# Designing a minibinder against a Knr4/Smi1-like protein

The target is a Knr4/Smi1-like domain-containing protein from Bacillaceae.

Target sequence: MSKPSIANVLSGLKNRLGDTNSLTIQSSDGHLFDMSFKFNAPIDEDVLNTYESLPEDYKNFLRLHNGTEFFSWEYGTLFAVHSLEEAVSILEKVKTGDYVPMEYKDDWFPIGYVQDIGGLYIDLSSDKNHLILMGIPVYDLLCDFPAWLDRMIRVNGEMYWEWASKEL

Starting binder sequence: MFEEFRREFREFRRNFGKADLEEIIAFRIYMREFLKDHKKDLTPEQLKEAYESKKWLIDEALKRNPNFLLYP

Co-folded model of the target and the binder:
């Protein structure tokens, strides 16, 4: 599957949302849900320039929105991308022991969460920059951030990686 | 069944002050598995109550641990 750009992924989503930043989805069990989206303002470029080691695709997202809540409804938000400030705060808590993830490596950078599953990280240890989902079990999602985000938007926030695990 | 879920949640909520992080995570996983297994069998009112219960737990857990959404 080709690697989509962050700008194109977000543009496709926003065309679906219209002026209210919302849409109605039908879950696989037939229930209808009204979902909204919160797009934060772009990050200050001066702040972003101090984080040279972060993947360019992730930085491009922050240049458009310094954090986003995807598929929010009355009872929560299906997944979110942290503001950079939130991400850095989480990293500091891991370093100090105020947050102890079940499994962690020094090169995992926290970028968000999937509700009911766990924290979402970029693995900075290689140029592939695969996403890691800190759940039970811990998943290597085998794709980078733009590919994952495109897929999540296309499946309306469904936990698609669990579909593959049921094949065993 | 939903009546067992309701009873289990009421008991957990009553004892929430004594629950540690591991116990809170375990109960949220229980709620997730219940919804995954039974969502199609619930009335709209039962489904609403289940989601309200889950939201209560998450909101209370976040008060204790702002990083709660990062755990399973």
């Amino acid at each position: 599957m080709s690697k989509p750009s962050i700008a194109n992924v977000l543009s496709g989503l926003k065309n679906r949302l219209g002026d209210t930043n919302s849409l109605t989805i039908q879950s696989s069990d037939g229930h209808l849900f009204d979902m909204s989206f919160k797009f934060n303002a772009p990050i200050d470029e001066d702040v972003l320039n101090t984080y040279e080691s972060l993947p360019e695709d992730y930085k491009n997202f922050l240049r458009l929105h310094n954090g986003t809540e995807f598929f929010s409804w009355e009872y929560g938000t299906l997944f979110a991308v942290h503001s950079l400030e939130e991400a850095v705060s989480i990293l500091e808590k891991v370093k100090t022991g105020d947050y102890v993830p079940m499994e962690y490596k020094d090169d995992w950078f926290p970028i968000g969460y999937v509700q009911d599953i766990g924290g979402l990280y970029i693995d900075l240890s290689s140029d592939k920059n695969h996403l890691i989902l800190m759940g039970i079990p811990v998943y290597d999602l085998l794709c980078d951030f733009p590919a994952w985000l495109d897929r999540m938007i296309r499946v309306n926030g469904e936990m698609y990686w669990e579909w593959a695990s049921k094949e065993l | 069944m939903f009546e067992e879920f309701r009873r289990e949640f009421r008991e957990f909520r009553r004892n929430f002050g004594k629950a540690d992080l591991e116990e809170i995570i375990a109960f949220r996983i229980y709620m997730r598995e219940f919804l995954k297994d039974h969502k199609k069998d619930l009335t709209p009112e039962q489904l609403k109550e289940a989601y309200e219960s889950k939201k209560w737990l998450i909101d209370e857990a976040l008060k204790r641990n702002p990083n709660f959404l990062l755990y399973p």

All structures and outcomes here come from computed predictions and comparisons between them, not from measurements.

## The binder's tail loop and helices

Q: The starting design is the first reference. Its Lys36 (helix 2) grazes target Glu162, while its Tyr71 (tail loop) rests on target Tyr99 and hydrogen-bonds to the target's Val100 backbone. Would you expect K36N/Y71F to destabilise the complex?

A: Yes, the complex is likely destabilised. Asn36 stays peripheral. Phe71 still meets target Tyr99 but lacks the hydroxyl for the hydrogen bond, and neighbouring tail contacts fade, which may contribute.

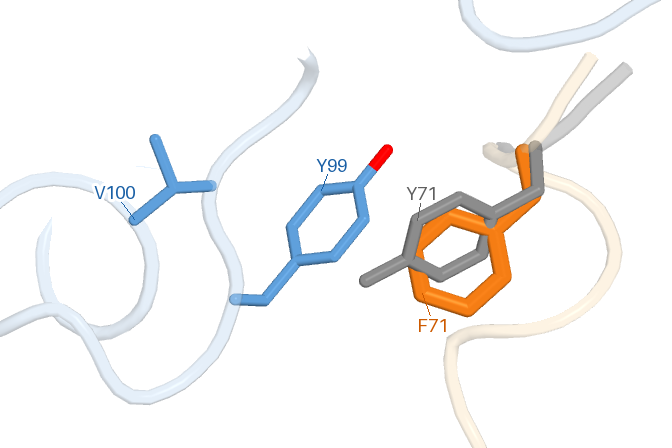
Y71F, with the old side chain gray, the new one orange, and target Tyr99 and Val100 blue. Throughout, dashed lines are the polar contacts of just the one model drawn; only those that persist from model to model count as bonds in the text.

Q: In the tail, Asn67 lies against target Tyr99 and Leu69 against target Tyr113. I need a binder at least as good as the reference. Does N67F/L69D clear that bar?

A: No, it is predicted to fall short. Phe67 keeps its partner, but Asp69 leaves target Tyr113. A carboxylate probably suits that aromatic surface poorly.

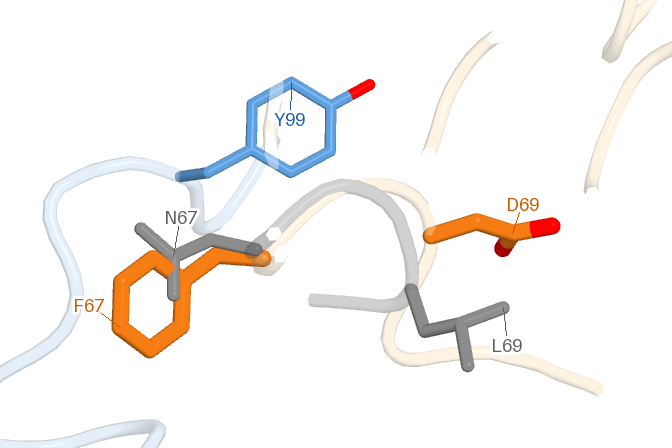
N67F/L69D near target Tyr99, with the old binder laid onto the new pose.

Q: Binder Arg32 (helix 2) hydrogen-bonds to the target's Asp116 backbone. Binder Leu70 contacts target Ile90 and Tyr99, with backbone bonds to Tyr99 and Gly119. Statement: R32M/L70Y would impair recognition. True?

A: True, recognition is predicted to suffer. Tyr70 gains hydrogen bonds to target His82 and Gly112 but gives up the earlier backbone bonds, and Met32 loses its hydrogen bond. Either loss could outweigh the gains.

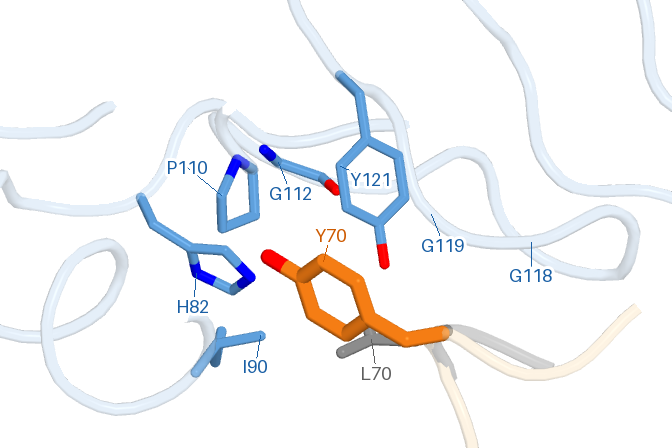
L70Y among target His82, Ile90, Gly112, Gly119 and Tyr121.

Q: Binder Glu8 (helix 1) has no lasting contact with the target. If you tried E8A, what would you anticipate?

A: Essentially no change in predicted binding. Ala8 makes no steady contact either, as expected away from the interface.

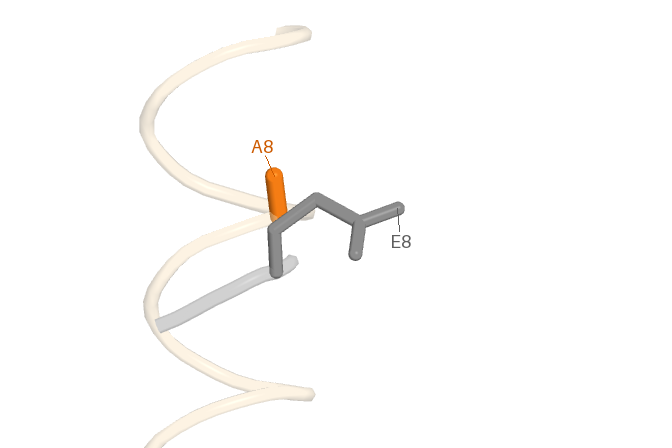
E8A, with no target residue near enough to draw.

Q: On binder helix 2, Arg28 forms a salt bridge with target Asp116, and Lys39 another with target Asp29. Is R28Y/K39D likely to make the binder stickier?

A: No, likely far less sticky. The binder cannot be placed reliably, so its new contacts are unknown. Removing both positive charges and setting an acid beside target Asp29 plausibly spoils the charge match.

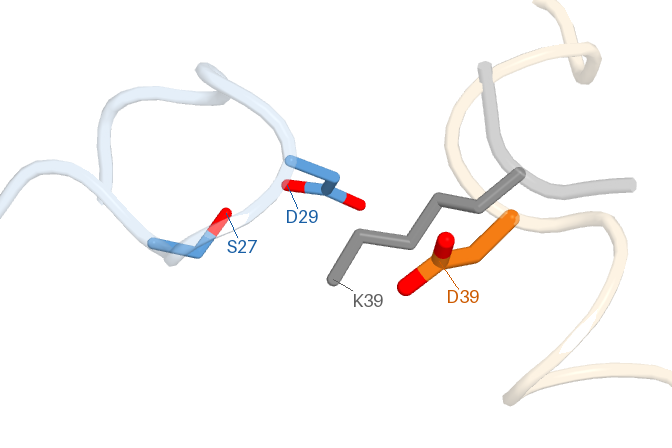
K39D with target Ser27 and Asp29.

Q: Binder Lys40 (helix 2) brushes target Asp29, and the binder's terminal Pro72 nestles against target Met102, Gly135 and Ile136. Does K40T/P72V leave affinity intact?

A: No, predicted affinity drops. Thr40 remains marginal, Val72 leaves the proline's site, and the binder shifts, breaking its Lys39 salt bridge. Proline's rigid ring may help seat the tail.

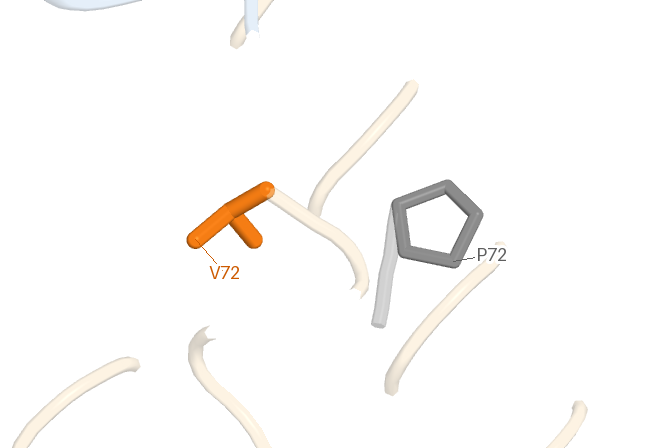
P72V, with the old binder laid onto the new pose and no target residue near enough to draw.

Q: Binder Tyr51 (helix 3) leans on target Trp73 and Tyr75, while binder Tyr71 engages target Tyr99 and Val100. Would you expect Y51E/Y71F to destabilise the complex?

A: Yes, it is likely destabilised. Glu51 still touches both rings, and Phe71 meets target Tyr99 and Pro101 without the hydrogen bond. Placing a charge against aromatic rings could be costly, as could losing the tail's hydroxyl.

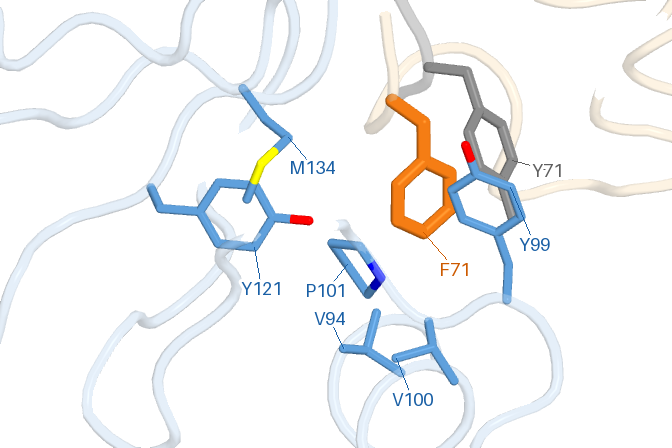
Y71F beside target Tyr99, Val100 and Pro101.

## The tail against target Tyr99, Tyr113 and Gly119

Q: Binder Tyr71 and Pro72 span target Tyr99, Val100, Met102, Gly135 and Ile136. I need to match the reference or beat it. Does Y71M/P72M clear that bar?

A: No, it is predicted to fall far short. Met71 holds on to target Tyr99, but Met72 only skims the surface, and the tail loses its Tyr113 packing and Gly119 bond on the target. Flexible chains may position the tail less well than rings.

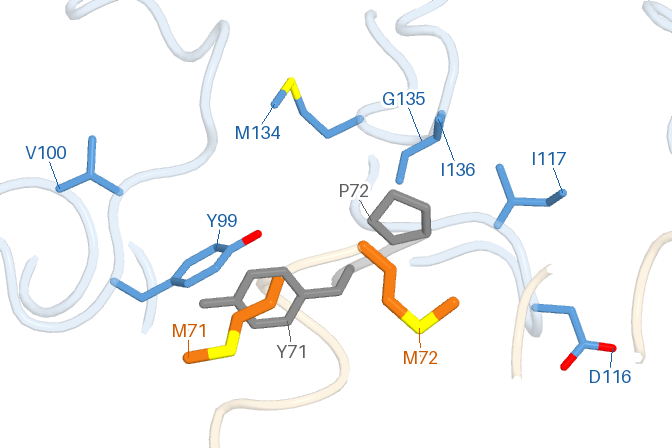
Y71M/P72M with target Tyr99, Val100, Gly135 and Ile136.

Q: Binder Lys48 (helix 3) just reaches target Tyr75, and binder Leu69 sits on target Tyr113. Statement: K48E/L69E would impair recognition. True?

A: True, according to the prediction. Glu48 gains a hydrogen bond to target Tyr75, but Glu69 finds no steady partner and the tail's bond to target Gly119 disappears. Again, an acid seems unsuited to position 69.

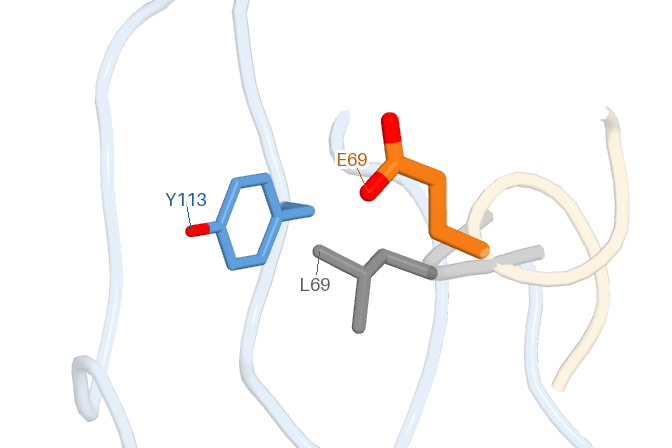
L69E with target Tyr113.

Q: Binder Leu69 and Tyr71 rest on target Tyr113 and Tyr99, respectively. What outcome would you anticipate from L69W/Y71R?

A: A large decline in predicted binding. No trustworthy arrangement of the complex emerges, so contacts cannot show whether the added bulk or the new charge is responsible.

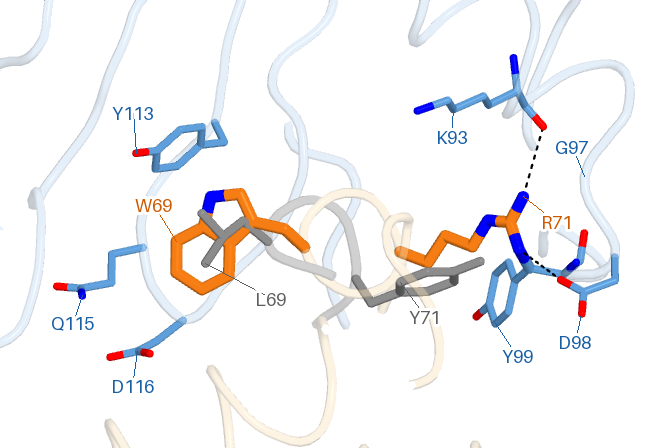
L69W/Y71R with target Lys93, Asp98, Tyr99 and Tyr113.

Q: Binder Leu70 engages target Ile90, Tyr99 and Gly119, and binder Pro72 covers the patch around target Ile136. Is L70T/P72N likely to make the binder stickier?

A: No, likely much less sticky. Thr70 still touches target Ile90, but its backbone now bonds to target Tyr121, while Asn72 bonds to the target's Ile117 backbone. These links apparently cannot replace the tail's original fit.

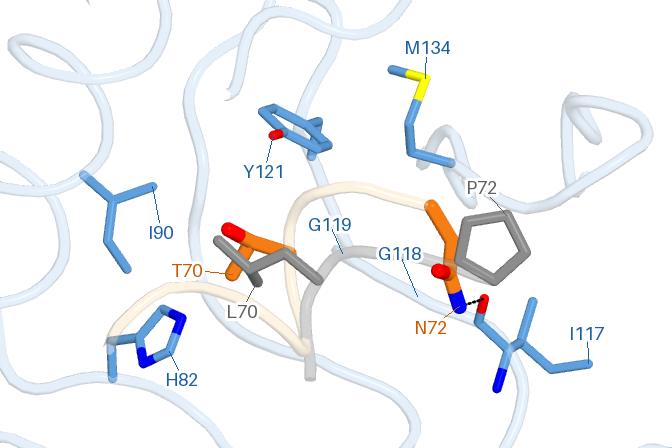
L70T/P72N with target Ile90, Ile117, Gly119 and Tyr121.

Q: Binder Tyr71 offers its ring to target Tyr99 and its hydroxyl to target Val100. Does Y71V leave affinity intact?

A: No, computed affinity drops. Val71 makes no lasting contact, and its neighbours lose their hold on target Tyr113 and Gly119. This lone swap suggests that the tyrosine helps position the surrounding tail.

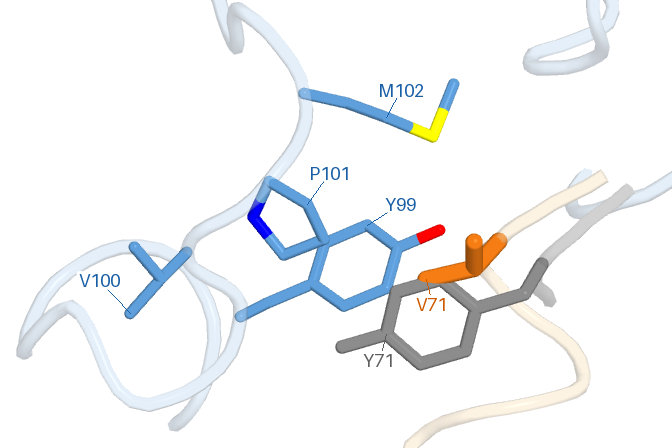
Y71V with target Tyr99, Val100, Pro101 and Met102.

Q: Binder Asn65 (tail loop) has no steady target partner, while binder Leu70 sits against target Ile90 and Tyr99. Would you expect N65D/L70Q to destabilise the complex?

A: No, the complex is likely stabilised, and this variant becomes the reference. Gln70 retains target Ile90 and the Gly119 backbone bond, adding hydrogen bonds to target His82 and the Gly112 backbone. Its amide may satisfy polar groups there, although Asp65, still without a partner, could contribute indirectly. Binder Tyr71 loses its bond to target Val100, so that bond appears dispensable.

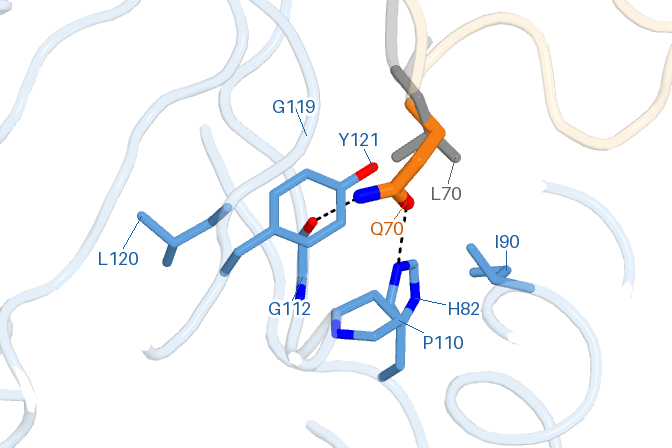
L70Q among target His82, Ile90, Gly112 and Gly119.

## The faces of binder helices 2 and 3

Q: Binder Lys54 (helix 3) forms a salt bridge with target Asp116. I need a binder no worse than the reference, which now carries N65D/L70Q. Does K54R clear that bar?

A: Yes, it is predicted to match it. Arg54 preserves the bridge and packing, suggesting that either positive side chain serves.

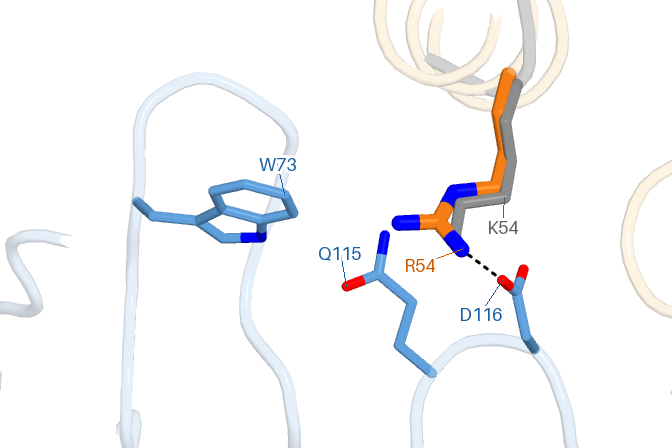
K54R with target Trp73, Gln115 and Asp116.

Q: Binder Ile25 (helix 2) presses on target Tyr99, and binder Tyr51 on target Trp73 and Tyr75. Statement: I25D/Y51W would impair recognition. True?

A: True, and the predicted loss is large. Trp51 keeps both partners, but Asp25 leaves target Tyr99. The binder shifts, and its Leu21, Arg28 and Lys39 lose packing. Charging a hydrophobic contact is a plausible cause, though the bulkier tryptophan may share the blame.

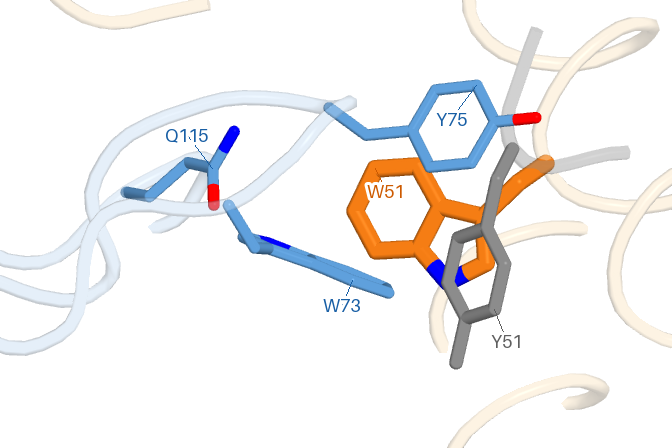
Y51W with target Trp73, Tyr75 and Gln115.

## Around target Tyr113 and the interface rim

Q: Binder Leu69 lies against target Tyr113. If you tried L69H, what would you anticipate?

A: A predicted improvement, and the swap joins N65D/L70Q in the reference. His69 keeps the same partner, while binder Leu47 parts from target His31. Histidine's compact, flat ring may fit the tyrosine better, but the contacts alone do not explain the gain.

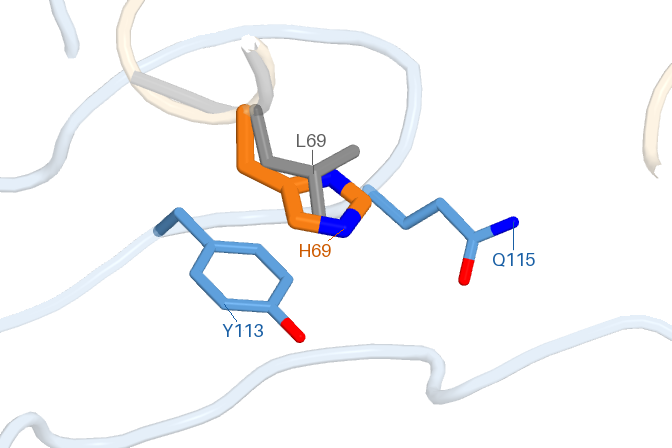
L69H with target Tyr113 and Gln115.

Q: Binder Arg32 hydrogen-bonds to target Asp116 and touches Ile117 beside it, while the side chain of binder Gln70 bonds to target His82 and Gly112. Is R32Y/Q70I likely to make the binder stickier?

A: No, likely unchanged. Those hydrogen bonds go, but Tyr32 adds packing with target Met159, and Ile70 fits against target Ile90 and Tyr99 while keeping the backbone bond to Gly119. Nonpolar contact may offset the polar losses.

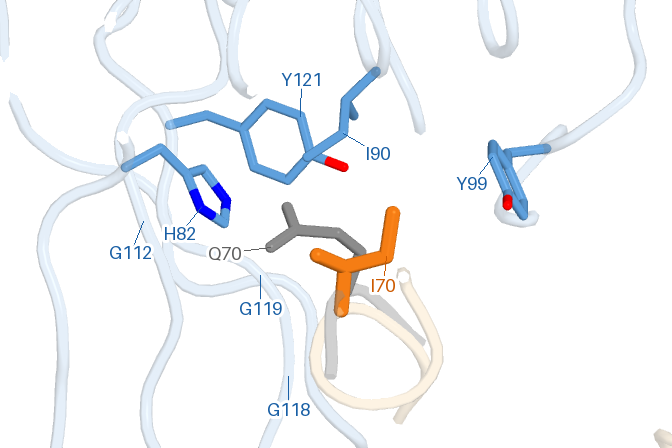
Q70I among target His82, Ile90, Tyr99 and Gly119.

Q: Binder Glu52 (helix 3) rests on target Tyr75, and binder His69 on target Tyr113. Does E52H/H69M leave affinity intact?

A: No, modelled affinity drops. His52 hardly reaches target Tyr75, while Met69 contacts target Tyr113 and Gln115. The looser helix contact or the missing ring at position 69 could be responsible.

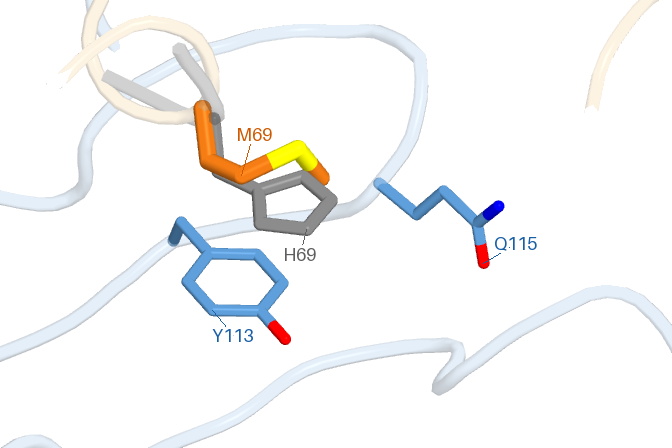
H69M with target Tyr113 and Gln115.

Q: On binder helix 2, Glu22 has no steady partner and Lys36 grazes target Glu162. Would you expect E22L/K36Y to destabilise the complex?

A: No, stability likely stays the same, and the reference is kept. Leu22 brushes target Val100 and Tyr36 hydrogen-bonds to target Lys166, but binder Gln70 loses its bond to target Gly112. These changes may cancel out.

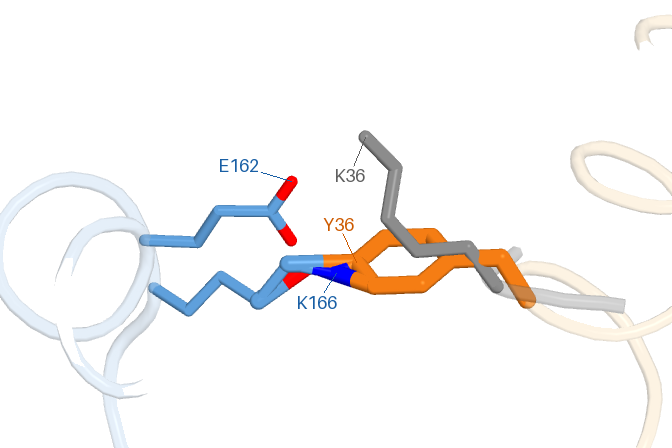
K36Y with target Glu162 and Lys166.

## What the target wants from a binder

The best design carries N65D/L69H/L70Q and is predicted to bind far better than the start.

Final binder sequence: MFEEFRREFREFRRNFGKADLEEIIAFRIYMREFLKDHKKDLTPEQLKEAYESKKWLIDEALKRDPNFHQYP

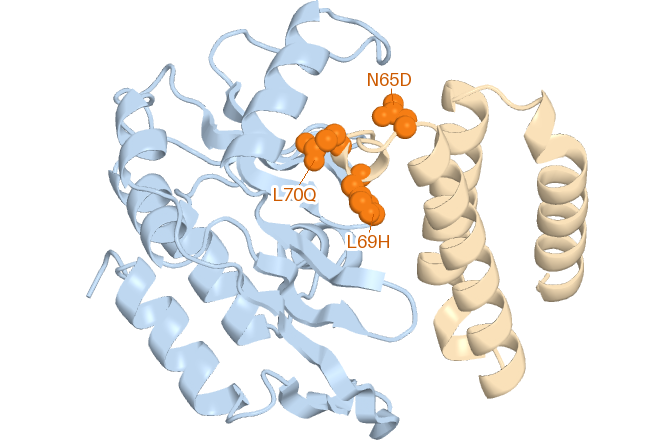
The final complex, with the target pale blue, the binder pale orange, and the N65D/L69H/L70Q side chains as orange spheres.

In the binder's tail, the predictions favor histidine at 69 against target Tyr113, tyrosine at 71 against target Tyr99, and proline at 72 against target Gly135 and Ile136. At 70, they favor a residue that meets target Ile90 while preserving the backbone bond to target Gly119. Glutamine does this in the best design, alongside Asp65, and isoleucine fares similarly when paired with R32Y.

On the binder's helices, they favor keeping positive side chains at 28 and 54 near target Asp116, hydrophobic ones at 21 and 25 against target Tyr99, and tyrosine at 51 against target Trp73 and Tyr75. Much of this rests on paired swaps, so individual contributions are uncertain.

Swaps at binder positions 8, 22 and 36 can be tolerated. The predictions argue against acids at 25, 39, 51 or 69, against replacing Tyr71 or Pro72, and against gaining hydrogen bonds at the expense of the tail's backbone pairing with target Gly119.